Researcher: The target is Csm3, a CRISPR system Cms endoribonuclease from Bacteroidales. Its sequence is: MEKLVKKIKISCRLHVLTGLHIGGSKENVEIGGIDCPVIKVATRKNQPYIPGSSLKGKMRCLLEQVAGATKVGANEKVNNMFGTANKDNTLPSKLIVRDAYLTDKSVTDLEACDALDMPYTENKFENTIDRVAGKAEHPRQQERVPAGAEFAVEMILNIWDDDNEKELMAMLEEGIRLIENDYLGGSGSRGYGQVKFEDVNYKVVYPEK

The starting design is a 79-residue helical minibinder: GKYEEFMELFAESQAAKEEAYRKAGGDLERRARIRQERNALMPRMNALYQRLVRAEGEEAERILEQLREVLRQMMALAQ

In silico complex, binder last:
Amino acid sequence: MEKLVKKIKISCRLHVLTGLHIGGSKENVEIGGIDCPVIKVATRKNQPYIPGSSLKGKMRCLLEQVAGATKVGANEKVNNMFGTANKDNTLPSKLIVRDAYLTDKSVTDLEACDALDMPYTENKFENTIDRVAGKAEHPRQQERVPAGAEFAVEMILNIWDDDNEKELMAMLEEGIRLIENDYLGGSGSRGYGQVKFEDVNYKVVYPEK
Amino acid sequence: GKYEEFMELFAESQAAKEEAYRKAGGDLERRARIRQERNALMPRMNALYQRLVRAEGEEAERILEQLREVLRQMMALAQ
Repeated sequence: MEKLVKKIKISCRLHVLTGLHIGGSKENVEIGGIDCPVIKVATRKNQPYIPGSSLKGKMRCLLEQVAGATKVGANEKVNNMFGTANKDNTLPSKLIVRDAYLTDKSVTDLEACDALDMPYTENKFENTIDRVAGKAEHPRQQERVPAGAEFAVEMILNIWDDDNEKELMAMLEEGIRLIENDYLGGSGSRGYGQVKFEDVNYKVVYPEK
Repeated sequence: GKYEEFMELFAESQAAKEEAYRKAGGDLERRARIRQERNALMPRMNALYQRLVRAEGEEAERILEQLREVLRQMMALAQ
């Protein structure tokens, strides 16, 4: 790839269908925090967010599973889009996934949500059984972004002169569908992190008209 | 044990919250104040719960008494 031909911006709302948990620091657990806090952005009122790396990493993982890859980086078509850091064959990522923040509407709705005992999240106590000992541990506090929350997602897909644009877009769209039919974040086998990507919009931002 | 008592008290606190919101009805300022006051107490409740997890015997009982106090404060908002 020698010449960048196009940049396509993909914008959508990620709608949380079941409580979403993307892990944060455990530092506060011993001083008075929650057992399992979600990751937050301090400079935006300590709101929960979806790191671009979490979203991109999940998408890559699912695409590799469908392709039958035995490990991360084993599939050439997925590598062509997501890049590789392998010393022998370094490929830049063609996909930029930005950090996704709560929409302005969702911030307002969550701040007004009486059901929440925390500004933007719910605290769920869950029973845990030590499977080795066969007995219960203390109920764990799981922080979750509640169902109904929405995040503004933005991705940039770079198209080079040797790329097949339709193939890259098809892979992105398949990645989105794979996430919707799976989960984002932790505890998916217990029903956490079902999401839907709504109002997906594509805009060519390079070349500019 | 200690966790069962805490979970019962927490459930009572949540029920009292729902009652307080029902009594407030469409009074948005009162509902916002109730939520704000309860959210201000949540960090102390969380800190006490984490201490309870690590405590045994008399220390655990002292922490449970402090948790009862915090949860009673949260429930008093139903008044």

Where does it sit?

Modeller: It covers a target loop carrying Asp114 and Asp117, and a neighbouring surface formed by Phe125, His138, Pro139 and Gln141. Binder helices 1 and 2 make the contacts. All structures and outcomes here are computed predictions about the interface, not measurements.

Researcher: What does the first round's change, N39Y in helix 2, do?

Modeller: It is predicted to strengthen binding. The binder's Asn39 rested against only the target's Asp117, while tyrosine also reaches Met118 and Pro119. Its broad ring probably suits that nonpolar stretch. Some nearby contacts are lost, but binder Arg35 gains a salt bridge to target Asp114. This becomes the current lead.

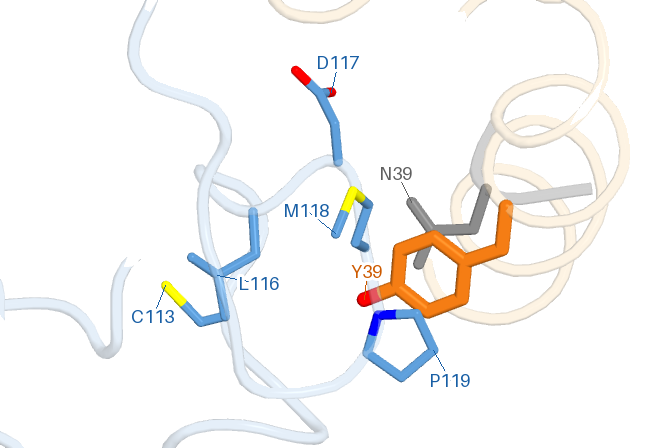
N39Y beside target Asp117, Met118 and Pro119, with the old side chain gray, the new one orange and target residues blue. In every panel, a dashed line is a polar contact in that particular model; some don't hold up in repeat predictions, and the text doesn't count them.

Researcher: And Q14K, in helix 1?

Modeller: Predicted binding stays about the same. In the current lead, Gln14 only grazes target Asp117, whereas lysine forms a salt bridge with it. Binder Lys17 already pairs with that aspartate, so another charge may add little. Glutamine stays.

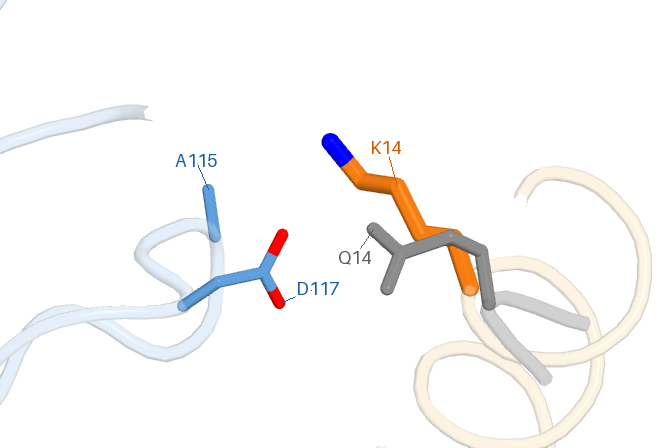
Q14K with target Ala115 and Asp117.

Researcher: What about R35E with Y49F, both in helix 2?

Modeller: That variant is far less likely to bind, by the model, and is dropped. Arg35 hydrogen-bonded to the target's Glu111 backbone, touched Ala112 and paired with Asp114; Tyr49 lay against target Phe125 and Gln141. The variant cannot be placed reliably. Glutamate may be repelled by this acidic patch, though the round does not separate the two changes.

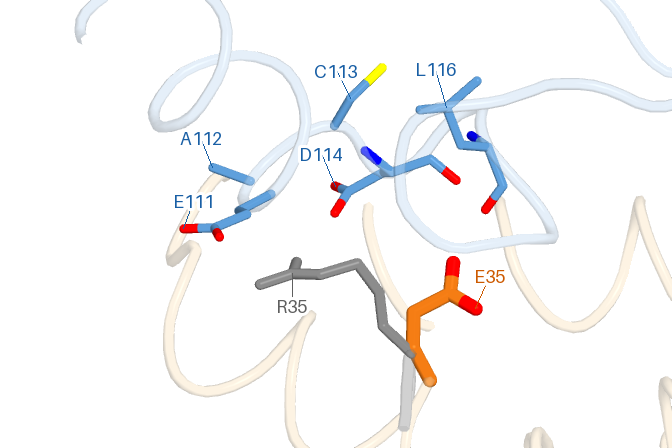
R35E overlaid on the earlier design's pose, near target Glu111, Ala112 and Asp114.

Researcher: How do R31D and A47I fare together, on the same helix?

Modeller: They are predicted to weaken binding greatly, and neither is kept. Arg31 formed a salt bridge with target Asp114, and Ala47 only brushed target Gly32. No dependable pose emerges. Setting one aspartate opposite another is a plausible cause, but the bulkier isoleucine could contribute.

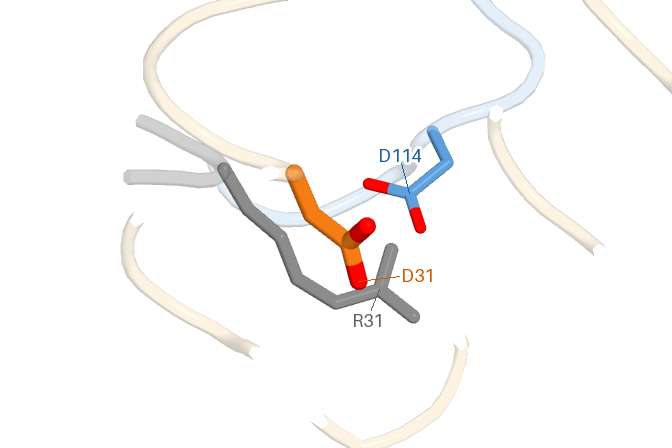
R31D with target Asp114.

Researcher: What happens with R35Y alone?

Modeller: The model makes it far less likely to bind, so arginine stays. The variant's position on the target is uncertain. Tyrosine is large but uncharged, so it cannot reproduce the salt bridge to target Asp114.

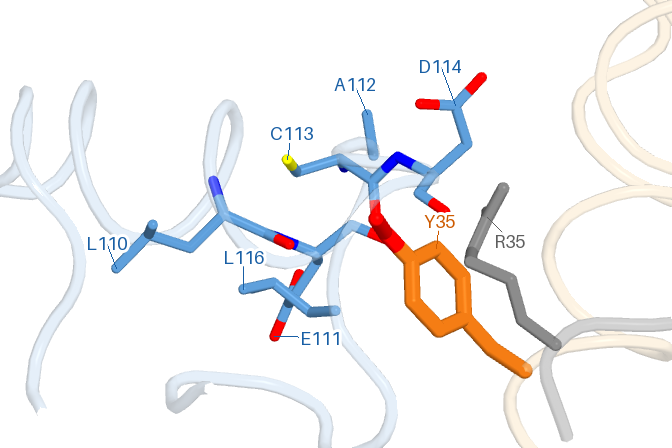
R35Y among target Glu111, Ala112, Cys113 and Asp114.

Researcher: And R35H?

Modeller: This too is predicted to weaken binding sharply, leaves no trustworthy pose and is discarded. Histidine is shorter and mostly neutral. The position seems to need arginine's reach and charge to engage both the target's backbone and Asp114.

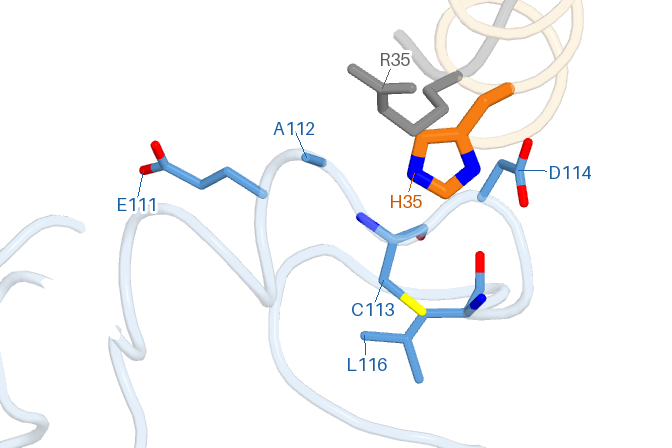
R35H near target Glu111, Asp114 and Leu116.

Researcher: What comes of E8R in helix 1 with M74Q in helix 3?

Modeller: Together they make the design more likely to bind, by the model, and both join the current lead. Neither position contacts the target consistently, before or after. Binder Gln50 picks up a hydrogen bond to target Asp35, but the contacts do not show why, or which change matters.

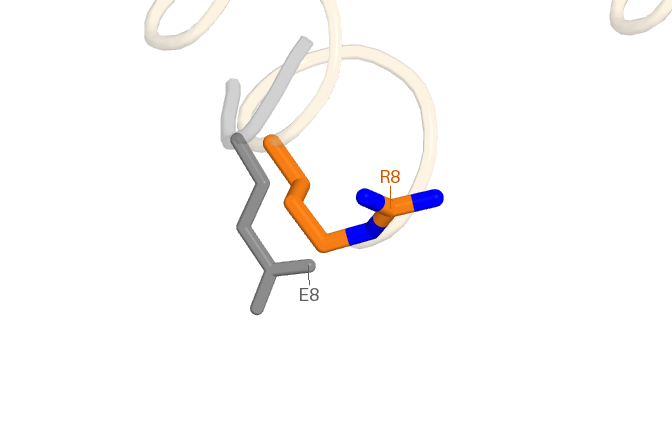
E8R, with no target residue close enough to draw.

Researcher: What about M42R, in helix 2?

Modeller: It leaves predicted binding essentially level. Met42 pressed against target Asp117 and Met118; arginine adds a salt bridge to the former and loses the latter. Elsewhere, binder Val53 meets target His138, while binder Gln50 loses its hydrogen bond to target Gln141. These may cancel out, and methionine stays.

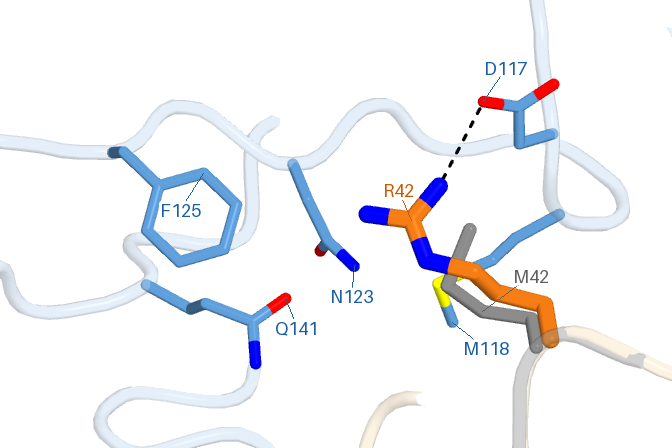
M42R with target Asp117, Met118 and Phe125.

Researcher: And M7L, in helix 1?

Modeller: The design is about as likely to bind, by the model, so the change is not adopted. Met7 touched target Phe125 and Pro139, and leucine keeps only Phe125. A new contact between binder Val53 and target His138 may compensate.

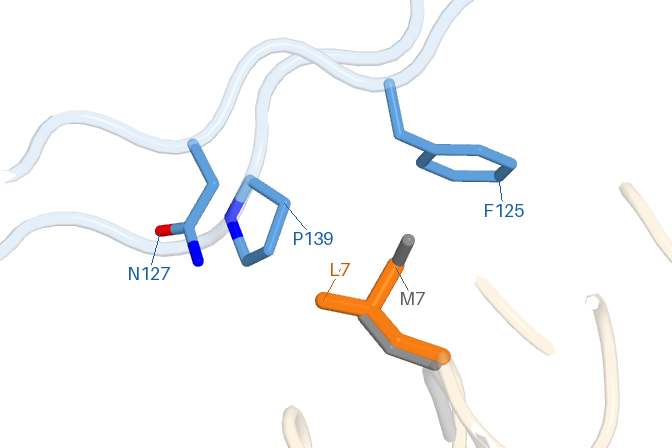
M7L beside target Phe125 and Pro139.

Researcher: What does P43R do in helix 2?

Modeller: It is predicted to strengthen binding greatly, giving a new current lead. Pro43 scarcely reached target Ile31 and Gly32, and arginine has no lasting target contact. However, binder Tyr49 and Val53 now settle against target His138, although binder Met42 leaves target Met118. Proline lacks the backbone NH used in helical hydrogen bonds, so removing it may let this helix sit better.

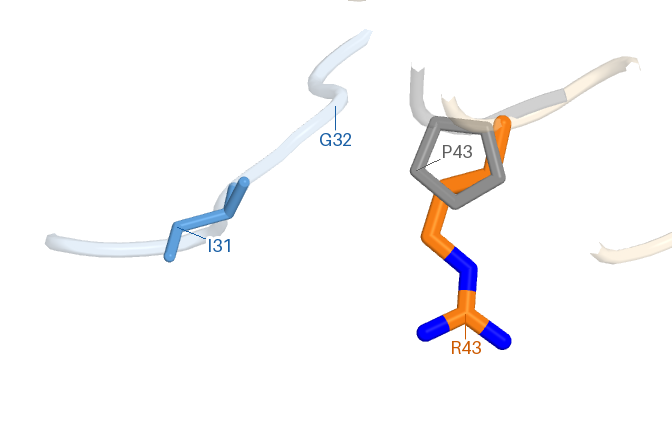
P43R near target Ile31 and Gly32.

Researcher: How does Y21K, in helix 1, fare?

Modeller: It is less likely to bind, by the model, and is set aside. Tyr21 lay against target Asp114, while lysine merely skims target Ala115. Binder Arg38 gains a hydrogen bond to the Asp114 backbone, but the ring's packing apparently matters more, even beside an acidic loop.

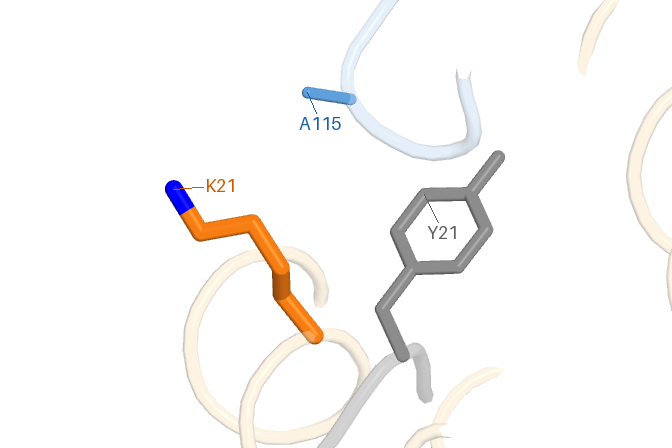
Y21K near target Ala115, with the old binder overlaid on the new pose.

Researcher: And Y39I, in helix 2?

Modeller: This change is predicted to weaken binding, so tyrosine stays. Isoleucine retains target Met118 and Pro119 but loses Asp117. Binder Arg35 also trades its contact with target Ala112 and its Asp114 salt bridge for backbone hydrogen bonds. Tyrosine seems to span a stretch that asparagine and isoleucine each cover only partly.

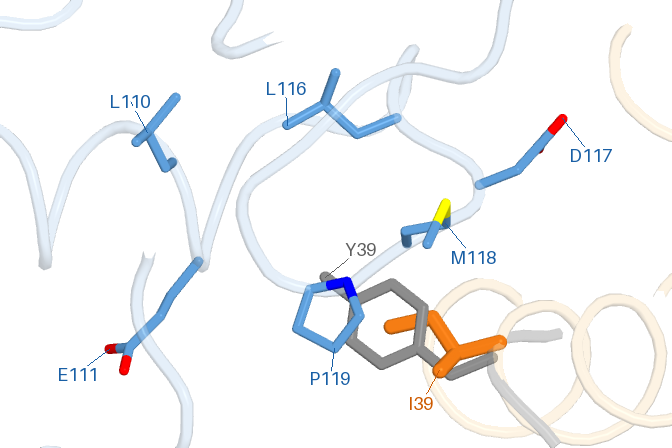
Y39I with target Asp117, Met118 and Pro119.

Researcher: What about R43S?

Modeller: Predicted binding hardly moves, and the current lead keeps arginine. Neither side chain holds a target contact. Since serine does about as well, the earlier gain probably came from removing proline.

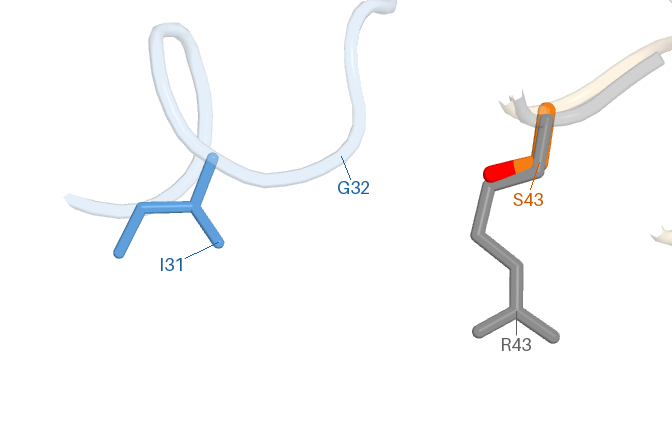
R43S near target Ile31 and Gly32.

Researcher: What does M7F do?

Modeller: It makes no clear difference to predicted binding, and is not kept. Like methionine, phenylalanine rests on target Phe125 and Pro139, though binder Tyr3 loses its own contact with Pro139. The position appears to accept varied hydrophobic shapes.

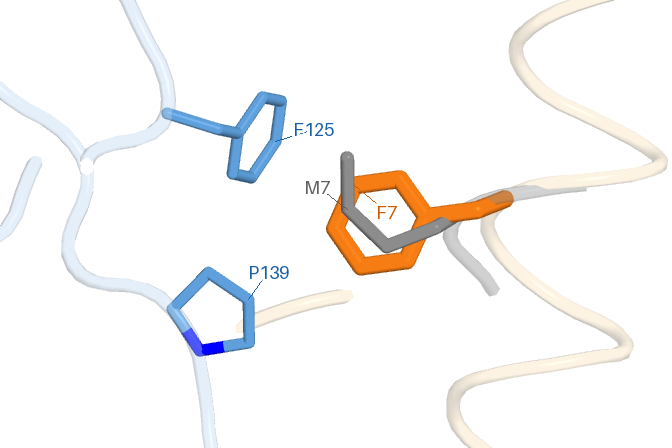
M7F beside target Phe125 and Pro139.

Researcher: And E37R, in helix 2?

Modeller: By the model, binding is about as likely as before. Neither residue engages the target steadily, which may be why reversing the charge matters so little. Glutamate stays.

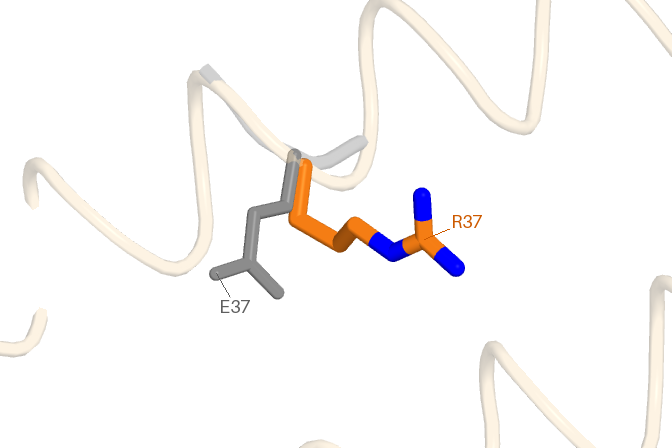
E37R, with no target residue near enough to show.

Researcher: What happens with R31G?

Modeller: The design becomes far less likely to bind, by the model, so arginine is retained. Glycine loses the salt bridge to target Asp114 and may also loosen helix 2. New contacts elsewhere, with target Ala115, Asn123 and Phe125, do not make up the difference.

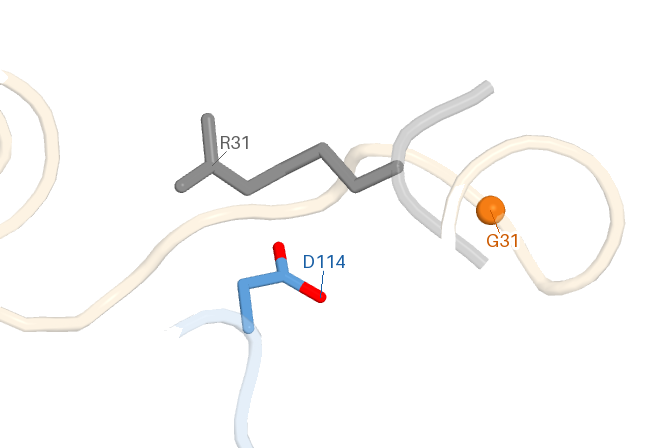
R31G with target Asp114.

Researcher: And K17H, in helix 1?

Modeller: It is predicted to weaken binding severely, and is dropped. Lys17 paired with target Asp117 and hydrogen-bonded to the Ala115 backbone; histidine only brushes Asp114. Binder Gln14 also loses a hydrogen bond to target Asp117, and binder Met7 leaves target Pro139. Histidine probably lacks the length and charge needed here.

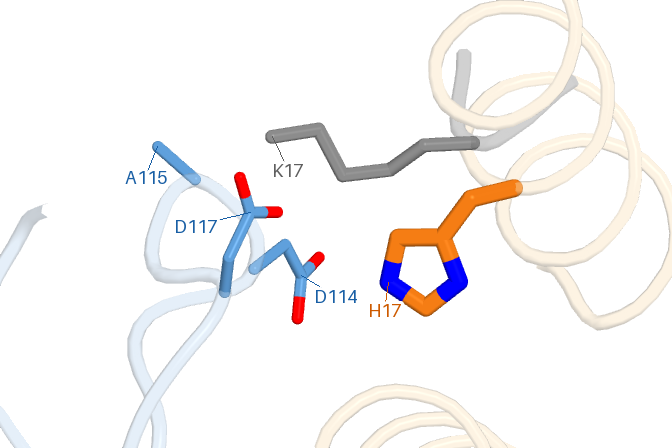
K17H with target Asp114, Ala115 and Asp117.

Researcher: Which design comes out best?

Modeller: The one carrying E8R, N39Y, P43R and M74Q, which the model finds far more likely to bind than the start, with a confidently predicted interface: GKYEEFMRLFAESQAAKEEAYRKAGGDLERRARIRQERYALMRRMNALYQRLVRAEGEEAERILEQLREVLRQQMALAQ

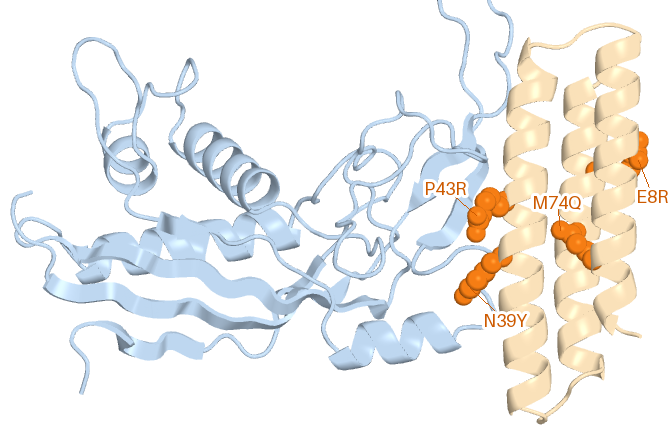
The final complex, with the target pale blue, the binder pale orange and side chains that differ from the start as orange spheres.

Researcher: So what does this target want from a binder?

Modeller: The predictions favor long, positive side chains placed precisely against its acidic loop: binder Arg31 and Arg35 at target Asp114, and binder Lys17 at target Asp117. They also favor tyrosines at binder positions 21 and 39 to cover that loop, and a residue other than proline at 43, where arginine and serine both serve.

Beside the loop, binder Tyr3, Phe6, Met7, Phe10, Tyr49 and Val53 offer a hydrophobic face to target Phe125, His138 and Pro139, while binder Asn46 and Gln50 hydrogen-bond to target Gln141. Of these, only position 7 is varied alone, and it tolerates leucine or phenylalanine.

Extra positive charge at 14, 37 or 42 brings no predicted gain. The predictions argue against giving up the rings at 21 and 39, keeping proline at 43 and, above all, putting neutral or acidic residues at 17, 31 or 35.